# Shaping a nanobody against a CheW-like protein

The target is a CheW-like protein from Eubacteriales, and the sequence shown may be a single domain of it. The binding site is formed mostly by strands, with helices and loops alongside, and mixes nonpolar, polar and charged residues. The binder is a 115-residue nanobody.

Target sequence: MKVQERLDSPHQEDEEIKKRYLTFWIEHQLFGMPIAQVVQIVGIQEITELPDQPDYAKGVISLRGQIIPVIDVRLRFGKREAEYTDRTCIIITRVSGRDFGLIVDEVDEVTDILPERISPPPQMKKETVETYLTGIARLGAAEDQKDKIVLLVHPGRILGEEEAEALAEPAKE

Starting nanobody: QLQLVESGGGLVQAGGSMRLSCAASRNIIFLEQGWHRQAPGKQRELVAKIEGTDTYYADSVKGRFTISRDNTKNTVYLQMNSLKVEDTAVYYCAAGFEGSPYIYWGQGTQVTVSS

The predicted pose of the binder on its target:
Amino acid sequence: MKVQERLDSPHQEDEEIKKRYLTFWIEHQLFGMPIAQVVQIVGIQEITELPDQPDYAKGVISLRGQIIPVIDVRLRFGKREAEYTDRTCIIITRVSGRDFGLIVDEVDEVTDILPERISPPPQMKKETVETYLTGIARLGAAEDQKDKIVLLVHPGRILGEEEAEALAEPAKE
Amino acid sequence: QLQLVESGGGLVQAGGSMRLSCAASRNIIFLEQGWHRQAPGKQRELVAKIEGTDTYYADSVKGRFTISRDNTKNTVYLQMNSLKVEDTAVYYCAAGFEGSPYIYWGQGTQVTVSS
């Protein structure tokens, strides 16, 4: 079942979708993406490798009759490869009308992040910051604990230039 | 870390009713949630599951048990009616991805149906 169908509530869902995020872990960093970009979340499953692809482009999965390319987010971010566990999952996202999967270490929760809690990403040299971040959110933690930092991203910014171009144009003219 | 906590178990006479509750410590609506049970000497079995608005029941409880979810409380319920002695078991709340073995489990709550 698609995530949007699980959130279906005529009045509350529309408001909640606009400010709702799916949070997930990559190593020890907590990330968030808009729930509106999430089609479905599935557990890690068999991946069919494709030849001549970057290491982060792990291949494809078959999901309900669709072939969906999957990207390992750890490897996409230049981190060390890790063995997949029973917590490892694939977030199915839609970019430019096409679906692709993001392999993450573990999903965390669906939560509201108000726009006033979102700061612009730090101003660093452009080649590092503009790769995938859209913002940084500071969420209140439980009493006596430090605030929770969530690095906000959009799925399209996680894609490499080659994958983004492939999604934007037909495979053959 | 995600916690699933069951409550509502106990002793009930055959023919009676009981409602189990499972509170999640976080909003996990993106997961499939369900109830399993394990009777003495038997393997754990799926009793009911809920995925969005879709529900599924084991044949042995169909028509007697109802699973439901209160999204505002992150709580899933199992309403058990017309209880039978063979319903005696430890009931576990669980969650996981659709089509995969469940990976988050509660500690279980005992349900005992006396004749």
């Amino acid at each position: 079942m698609k995530v949007q169908e699980r959130l279906d509530s005529p009045h509350q869902e529309d408001e909640e979708i606009k400010k709702r995020y799916l949070t997930f872990w990559i190593e020890h960093q907590l990330f968030g993406m808009p729930i509106a970009q999430v089609v479905q979340i599935v557990g890690i499953q068999e991946i069919t490798e494709l030849p001549d692809q970057p290491d982060y482009a792990k291949g494809v999965i078959s999901l309900r009759g669709q072939i969906i390319p999957v990207i390992d987010v750890r490897l996409r971010f230049g981190k060390r490869e890790a063995e997949y566990t029973d917590r490892t999952c694939i977030i199915i996202t839609r970019v430019s009308g096409r679906d692709f999967g993001l392999i993450v270490d573990e999903v965390d929760e669906v939560t509201d992040i108000l726009p006033e809690r979102i700061s612009p990403p730090p101003q660093m040299k452009k080649e590092t910051v503009e790769t995938y971040l859209t913002g940084i959110a500071r969420l209140g933690a439980a009493e006596d604990q430090k605030d929770k930092i969530v690095l906000l991203v959009h799925p399209g910014r996680i894609l490499g230039e080659e994958e983004a171009e492939a999604l934007a144009e037909p495979a053959k003219e | 870390q995600l916690q699933l906590v069951e409550s509502g178990g106990g002793l009930v006479q055959a023919g009676g009713s009981m409602r189990l509750s499972c509170a999640a410590s976080r909003n996990i609506i993106f997961l499939e949630q369900g109830w399993h049970r394990q009777a003495p000497g038997k393997q754990r079995e799926l009793v009911a599951k809920i995925e969005g608005t879709d529900t599924y029941y084991a044949d042995s409880v169909k028509g007697r048990f109802t699973i439901s979810r209160d999204n505002t409380k992150n709580t899933v319920y199992l309403q058990m009616n017309s209880l039978k002695v063979e319903d005696t078991a430890v009931y576990y709340c669980a969650a996981g991805f659709e089509g995969s073995p469940y990976i988050y489990w509660g500690q279980g709550t005992q349900v005992t149906v006396s004749s």

All structures and binding effects here are computed, and none of these nanobodies has been made or measured. Numbering runs sequentially along each chain and follows no antibody scheme. Each mutant is made from, and compared with, the working design, meaning the best nanobody so far.

## The CDR1 and CDR3 side chains

Problem: The binder's Phe30, in CDR1, rests against target Leu22, Ile41 and Val107 through Val110, while its backbone hydrogen-bonds to Arg6. What does changing phenylalanine 30 to isoleucine do?

Solution: Predicted affinity decreases, and the mutant cannot be placed reliably. With these neighbours, the smaller side chain may cover too little of the patch.

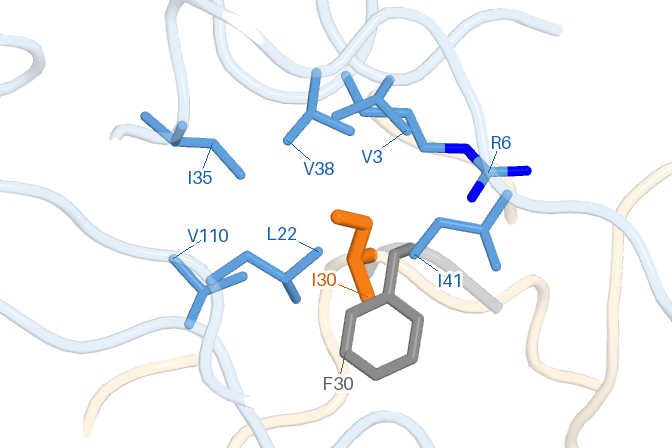
Phenylalanine 30 to isoleucine near Leu22, Ile41 and Val110, with the old side chain gray, the new one orange and target residues blue. Here and below, any dashes link polar atoms that lie close in one sampled model; the text follows the consensus of the predictions, so the two can differ.

Problem: In CDR3, Phe97 lies on target Ile41, Val42, Gly43, Cys89 and Val107. How does phenylalanine 97 to isoleucine fare?

Solution: The modelled interface deteriorates, and no dependable pose emerges. Isoleucine is also nonpolar, so the loss probably concerns the ring's size and flat shape.

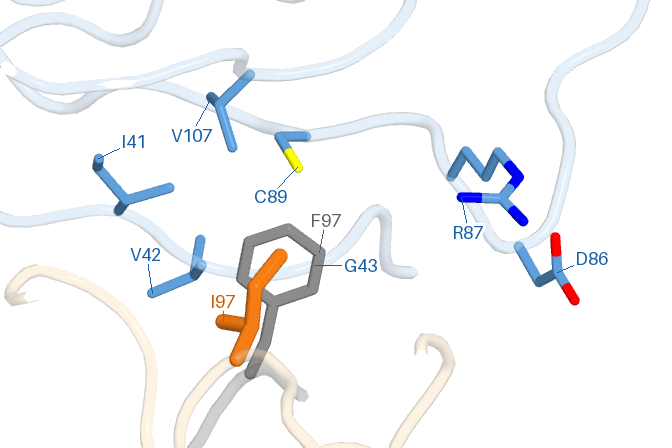
Phenylalanine 97 to isoleucine, with target Ile41, Val42, Cys89 and Val107.

Problem: The binder's Phe30 touches both nonpolar target residues and the acidic Asp108 and Glu109. What follows from changing phenylalanine 30 to arginine?

Solution: Predicted affinity decreases sharply, leaving the binding geometry uncertain. Burying a charge near target Leu22 and Ile41 likely costs more than the acids could repay.

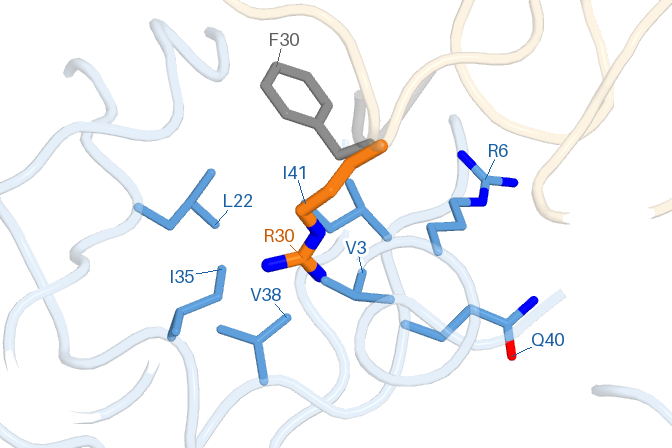
Phenylalanine 30 to arginine, overlaid on the earlier pose near target Arg6, Leu22 and Ile41.

Problem: The binder's Leu31 only grazes target Arg6. What about leucine 31 to arginine?

Solution: The modelled interface deteriorates. There is no trustworthy pose to inspect, but repulsion between the two arginines is plausible.

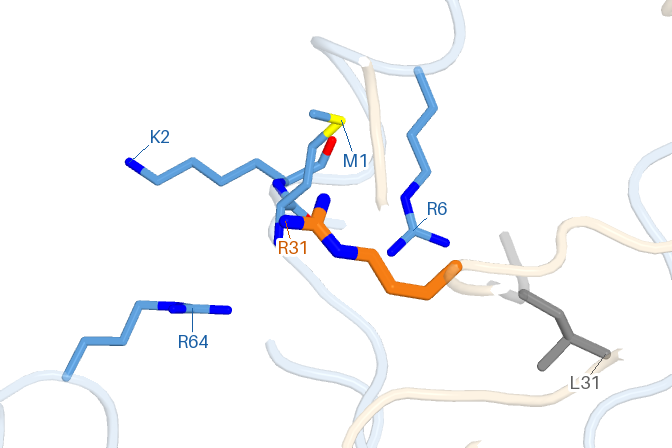
Leucine 31 to arginine, overlaid on the earlier pose near target Lys2, Arg6 and Arg64.

Problem: Ile103 in CDR3 leans on target Asp86 and Arg87, and its backbone hydrogen-bonds to the latter. What is the effect of isoleucine 103 to lysine?

Solution: A large decrease in predicted affinity follows, with the placement unresolved. Lysine may sacrifice nonpolar packing while bringing a like charge toward target Arg87.

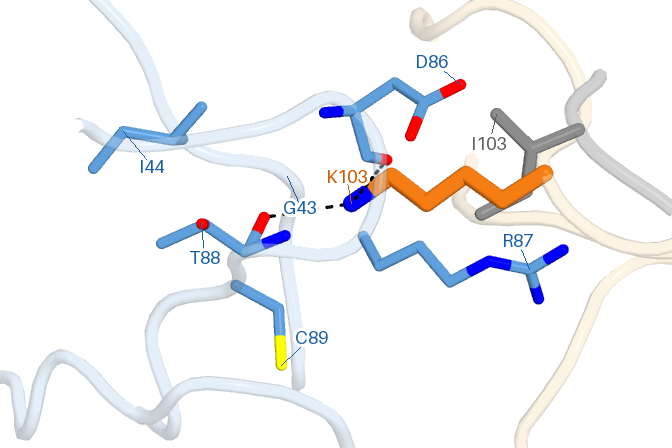
Isoleucine 103 to lysine beside target Asp86, Arg87 and Thr88.

Problem: The binder's Phe97 covers the target patch around Ile41, Cys89 and Val107. How does phenylalanine 97 to leucine compare?

Solution: The modelled interface deteriorates severely, and the nanobody finds no clear position. Like isoleucine, leucine seems unable to replace the broad aromatic face.

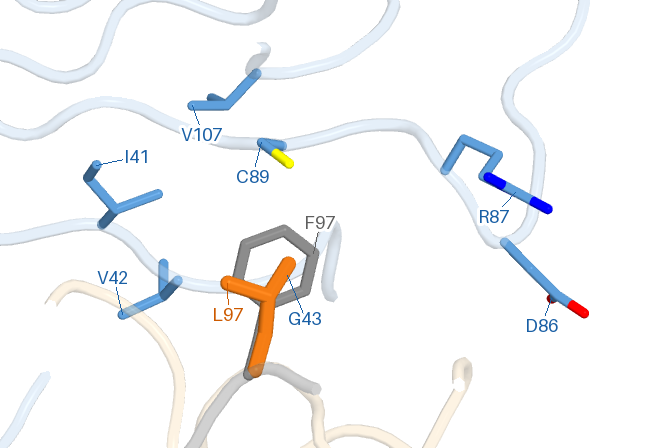
Phenylalanine 97 to leucine, with target Ile41, Gly43, Cys89 and Val107.

## The CDR2 edge and the CDR1 loop

Problem: Asp54 in CDR2 just brushes target Met1. What comes of changing aspartate 54 to tryptophan?

Solution: Predicted affinity stays about level, and the change is not kept. Tryptophan also only brushes Met1, suggesting that this position is too peripheral to matter much.

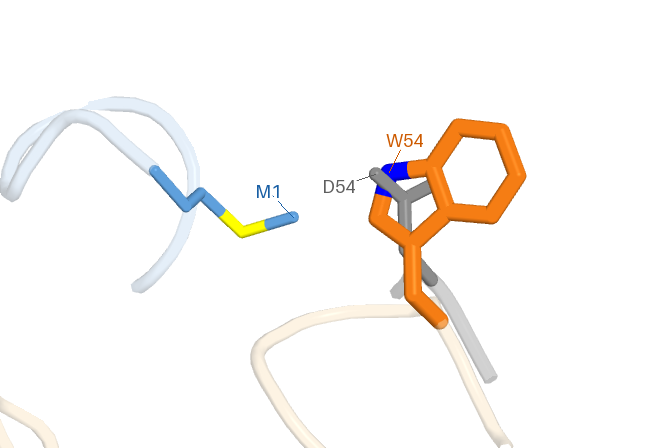
Aspartate 54 to tryptophan beside target Met1.

Problem: The binder's Arg26 forms a salt bridge with target Asp108, contacts Glu109 and sits near the like-charged Lys148. What does arginine 26 to histidine do?

Solution: It decreases predicted affinity and leaves the pose in doubt. Histidine, shorter and mostly neutral, probably cannot sustain the salt bridge.

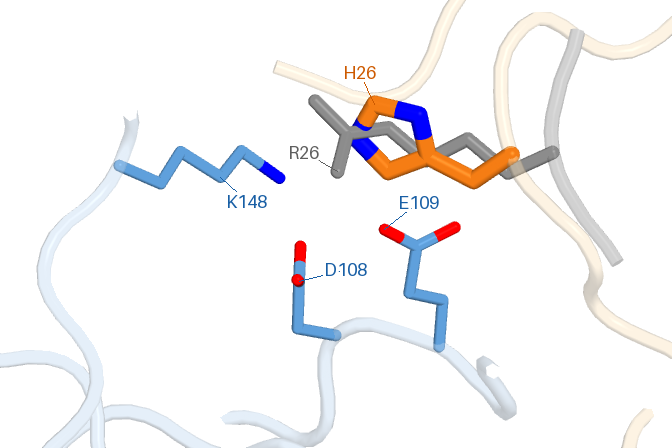
Arginine 26 to histidine, with target Asp108, Glu109 and Lys148.

Problem: The binder's Asn27 rests on target Val110, and their backbones share a hydrogen bond. How does asparagine 27 to lysine turn out?

Solution: The modelled interface deteriorates markedly, with no reliable arrangement of the partners. A long, charged side chain may disturb the loop shape that brings the backbones together.

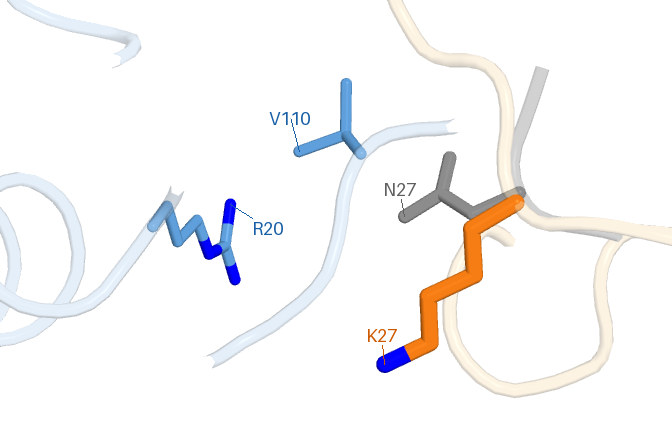
Asparagine 27 to lysine near target Arg20 and Val110.

Problem: The working design is still the starting nanobody, whose Leu31 hardly reaches target Arg6. What happens on changing leucine 31 to tyrosine?

Solution: Predicted affinity increases, and this mutant becomes the working design. Tyr31 hydrogen-bonds to the backbone of target Val107 and Asp108, which a leucine side chain cannot do and which likely helps. The pose also shifts: binder Phe30 leaves target Leu22, Val107 and Asp108 for Ile35 and Val38, and binder Glu98 gains a hydrogen bond to target Gln40.

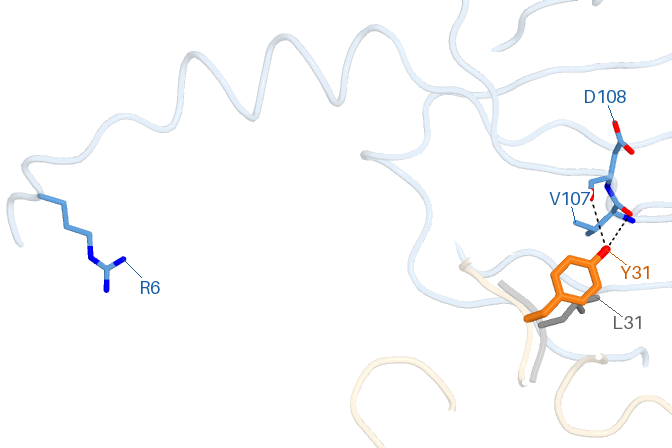
Leucine 31 to tyrosine, with target Arg6, Val107 and Asp108.

## Along the target's strands

Problem: The binder's Phe97 now sits on target Ile41, Val42, Cys89 and Val107. What does phenylalanine 97 to tyrosine bring?

Solution: The modelled interface deteriorates. Tyr97 keeps those contacts, adds target Gly43 and Arg87, and hydrogen-bonds to the backbone of Arg87 and Val107. However, the pose moves, and binder Tyr31 and Ser100 lose their bonds to the backbone of target Asp108 and Asp86, respectively. Accommodating the hydroxyl may cost more than its bonds return.

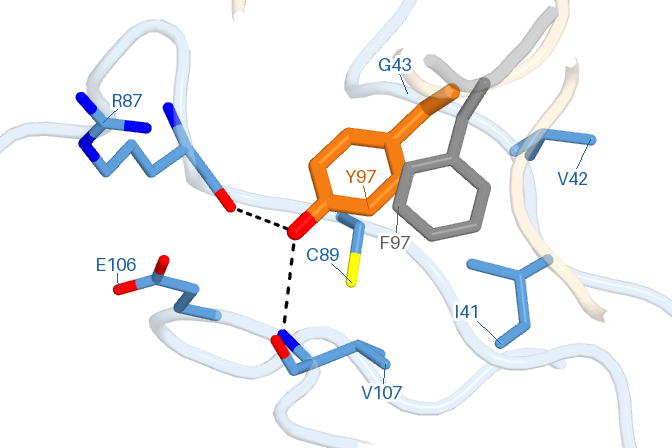
Phenylalanine 97 to tyrosine among target Ile41, Arg87, Cys89 and Val107.

Problem: Tyr104 in CDR3 hydrogen-bonds to target Glu106. What results from tyrosine 104 to lysine?

Solution: The modelled interface improves, so Lys104 joins Tyr31 in the working design. The lysine has no lasting target contact. Binder Glu51 gains a hydrogen bond to target Gln40, and binder Arg26 is no longer close to target Lys148, although binder Asn27 and Tyr31 lose their bonds to target Val110 and Asp108. The benefit appears to be indirect.

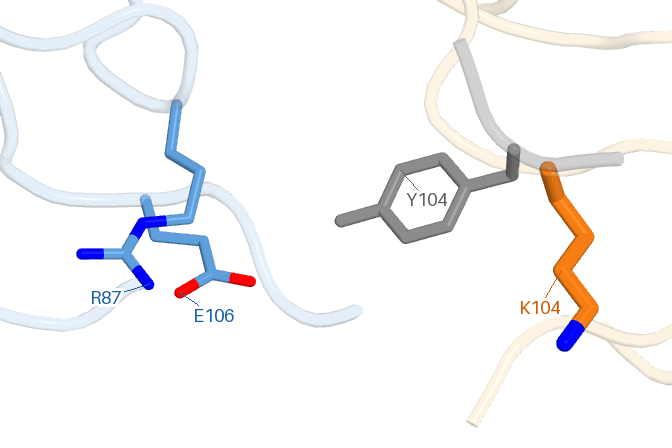
Tyrosine 104 to lysine near target Arg87 and Glu106.

Problem: In this working design, Phe30 touches target Ile35, Val38, Ile41 and Val110. How does phenylalanine 30 to isoleucine fare here?

Solution: Predicted affinity increases, and the change is carried forward. Ile30 fits against target Leu22, Ile41 and Val110. Binder Ile29 gains contact with target Arg6, though the binder's framework Arg69 also comes near that like charge. The same change is unfavorable in the starting nanobody, so the intervening changes probably reposition CDR1 to suit a smaller, branched side chain.

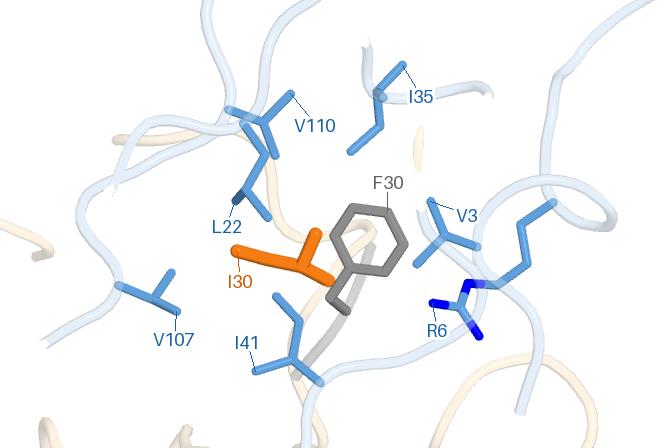
Phenylalanine 30 to isoleucine, with target Leu22, Ile35, Ile41 and Val110.

## Around target Gln40 and Val42

Problem: Glu51 in CDR2 lies against target Gln40 and hydrogen-bonds to it. What does glutamate 51 to leucine do?

Solution: Predicted affinity decreases. Leu51 touches target Met1 instead, which apparently does not make up for the lost polar contact.

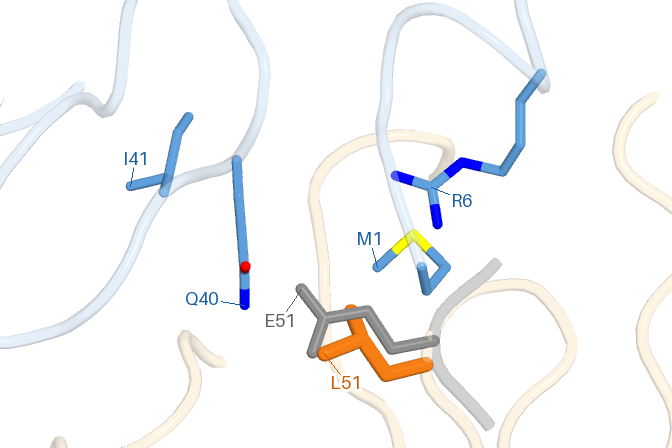
Glutamate 51 to leucine near target Met1, Arg6 and Gln40.

Problem: The binder's Gly52 makes only glancing contact with target Arg6. What about glycine 52 to tyrosine?

Solution: The modelled interface deteriorates. Tyr52 reaches target Met1, Val3, Arg6 and Gln40. Binder Arg26 gains a salt bridge with target Asp108 and binder Ile103 meets target Arg87, but binder Glu51 stops packing against Gln40. The ring may crowd its neighbour, or the loop may need glycine's flexibility.

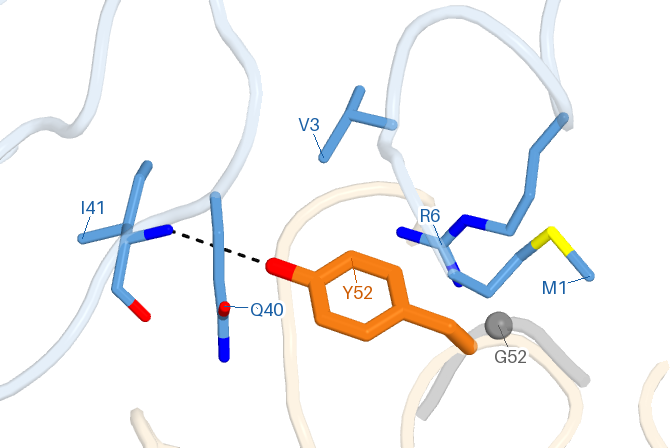
Glycine 52 to tyrosine, with target Met1, Val3, Arg6 and Gln40.

Problem: Gly99 in CDR3 skims target Gly43 and Ile44. What follows from glycine 99 to isoleucine?

Solution: Predicted affinity decreases steeply. Ile99 contacts target Val42 and Gln45, and the effects spread. Binder Ile30 trades target Leu22 for Val3, binder Asn27 leaves target Val110, and binder Glu51 loses its bond to target Gln40. Binder Tyr31 regains its bond to target Asp108, but binder Arg26 again nears target Lys148. The added bulk seems to unsettle the other loops.

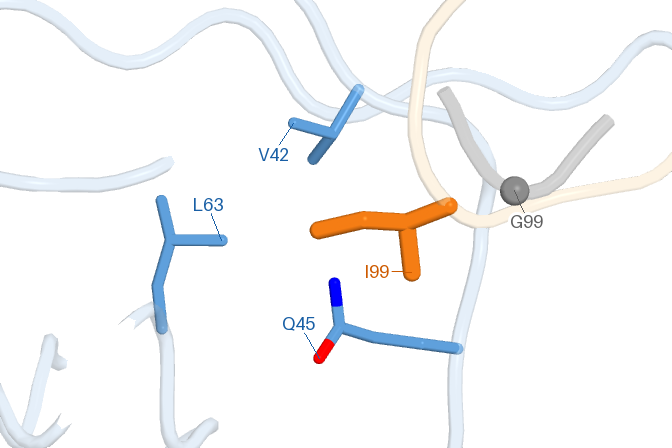
Glycine 99 to isoleucine near target Val42, Gln45 and Leu63.

Problem: With Ile30 and Lys104 in the binder, Phe97 still rests on target Ile41, Val42, Cys89 and Val107. What does phenylalanine 97 to tyrosine do in this setting?

Solution: The modelled interface deteriorates. Tyr97 touches the same residues, so the contacts do not explain the result, though a polar hydroxyl may be costly on this nonpolar patch.

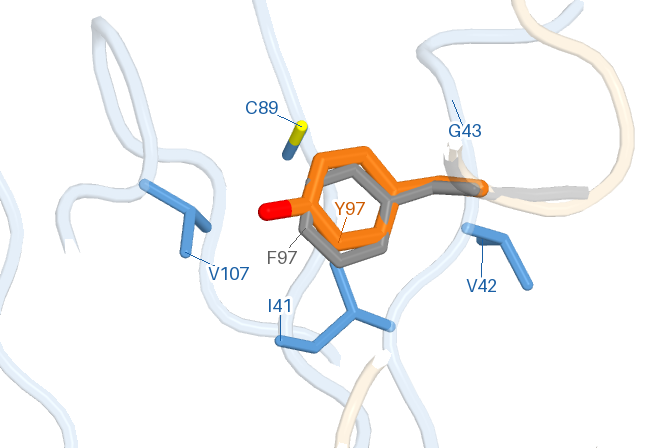
Phenylalanine 97 to tyrosine, with target Ile41, Val42, Cys89 and Val107.

## The whole interface

The best design combines leucine 31 to tyrosine, tyrosine 104 to lysine and phenylalanine 30 to isoleucine. Its predicted affinity is far higher than that of the starting nanobody, and its interface is modelled with confidence.

Final nanobody: QLQLVESGGGLVQAGGSMRLSCAASRNIIIYEQGWHRQAPGKQRELVAKIEGTDTYYADSVKGRFTISRDNTKNTVYLQMNSLKVEDTAVYYCAAGFEGSPYIKWGQGTQVTVSS

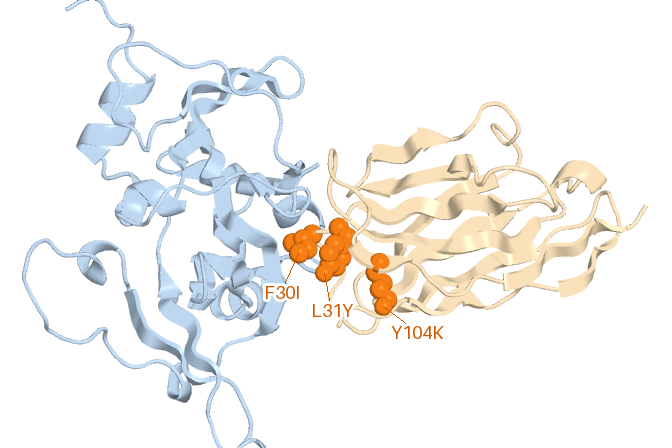
The final complex, with the target pale blue, the binder pale orange and the side chains that differ from the start as orange spheres.

The predictions favor two nonpolar anchors on the binder. Position 97 does best as phenylalanine, lying over target Ile41, Val42, Cys89 and Val107. Position 30 covers target Leu22, Ile41 and Val110, with isoleucine preferred once Tyr31 and Lys104 are present. Neither of those two holds a steady target contact in the final model, so they may act through the pose.

Polar contacts surround the anchors. Binder Arg26 forms a salt bridge with target Glu109, and binder Glu51 and Glu98 hydrogen-bond to target Gln40. Glu98 also pairs with target Arg64 and shares a backbone hydrogen bond with Gly43. Further packing comes from binder Asn27 on target Val110, Ile29 on target Arg6 and Leu7, and Pro101 on target Asp86, although no mutant tests positions 29, 98 or 101.

The predictions favor keeping the binder's Arg26, Asn27, Glu51 and Ile103, along with glycine at 52 and 99, where bulkier residues add contacts yet lower predicted affinity. They argue against arginine at 30 or 31, lysine at 27 or 103, and isoleucine, leucine or tyrosine at 97.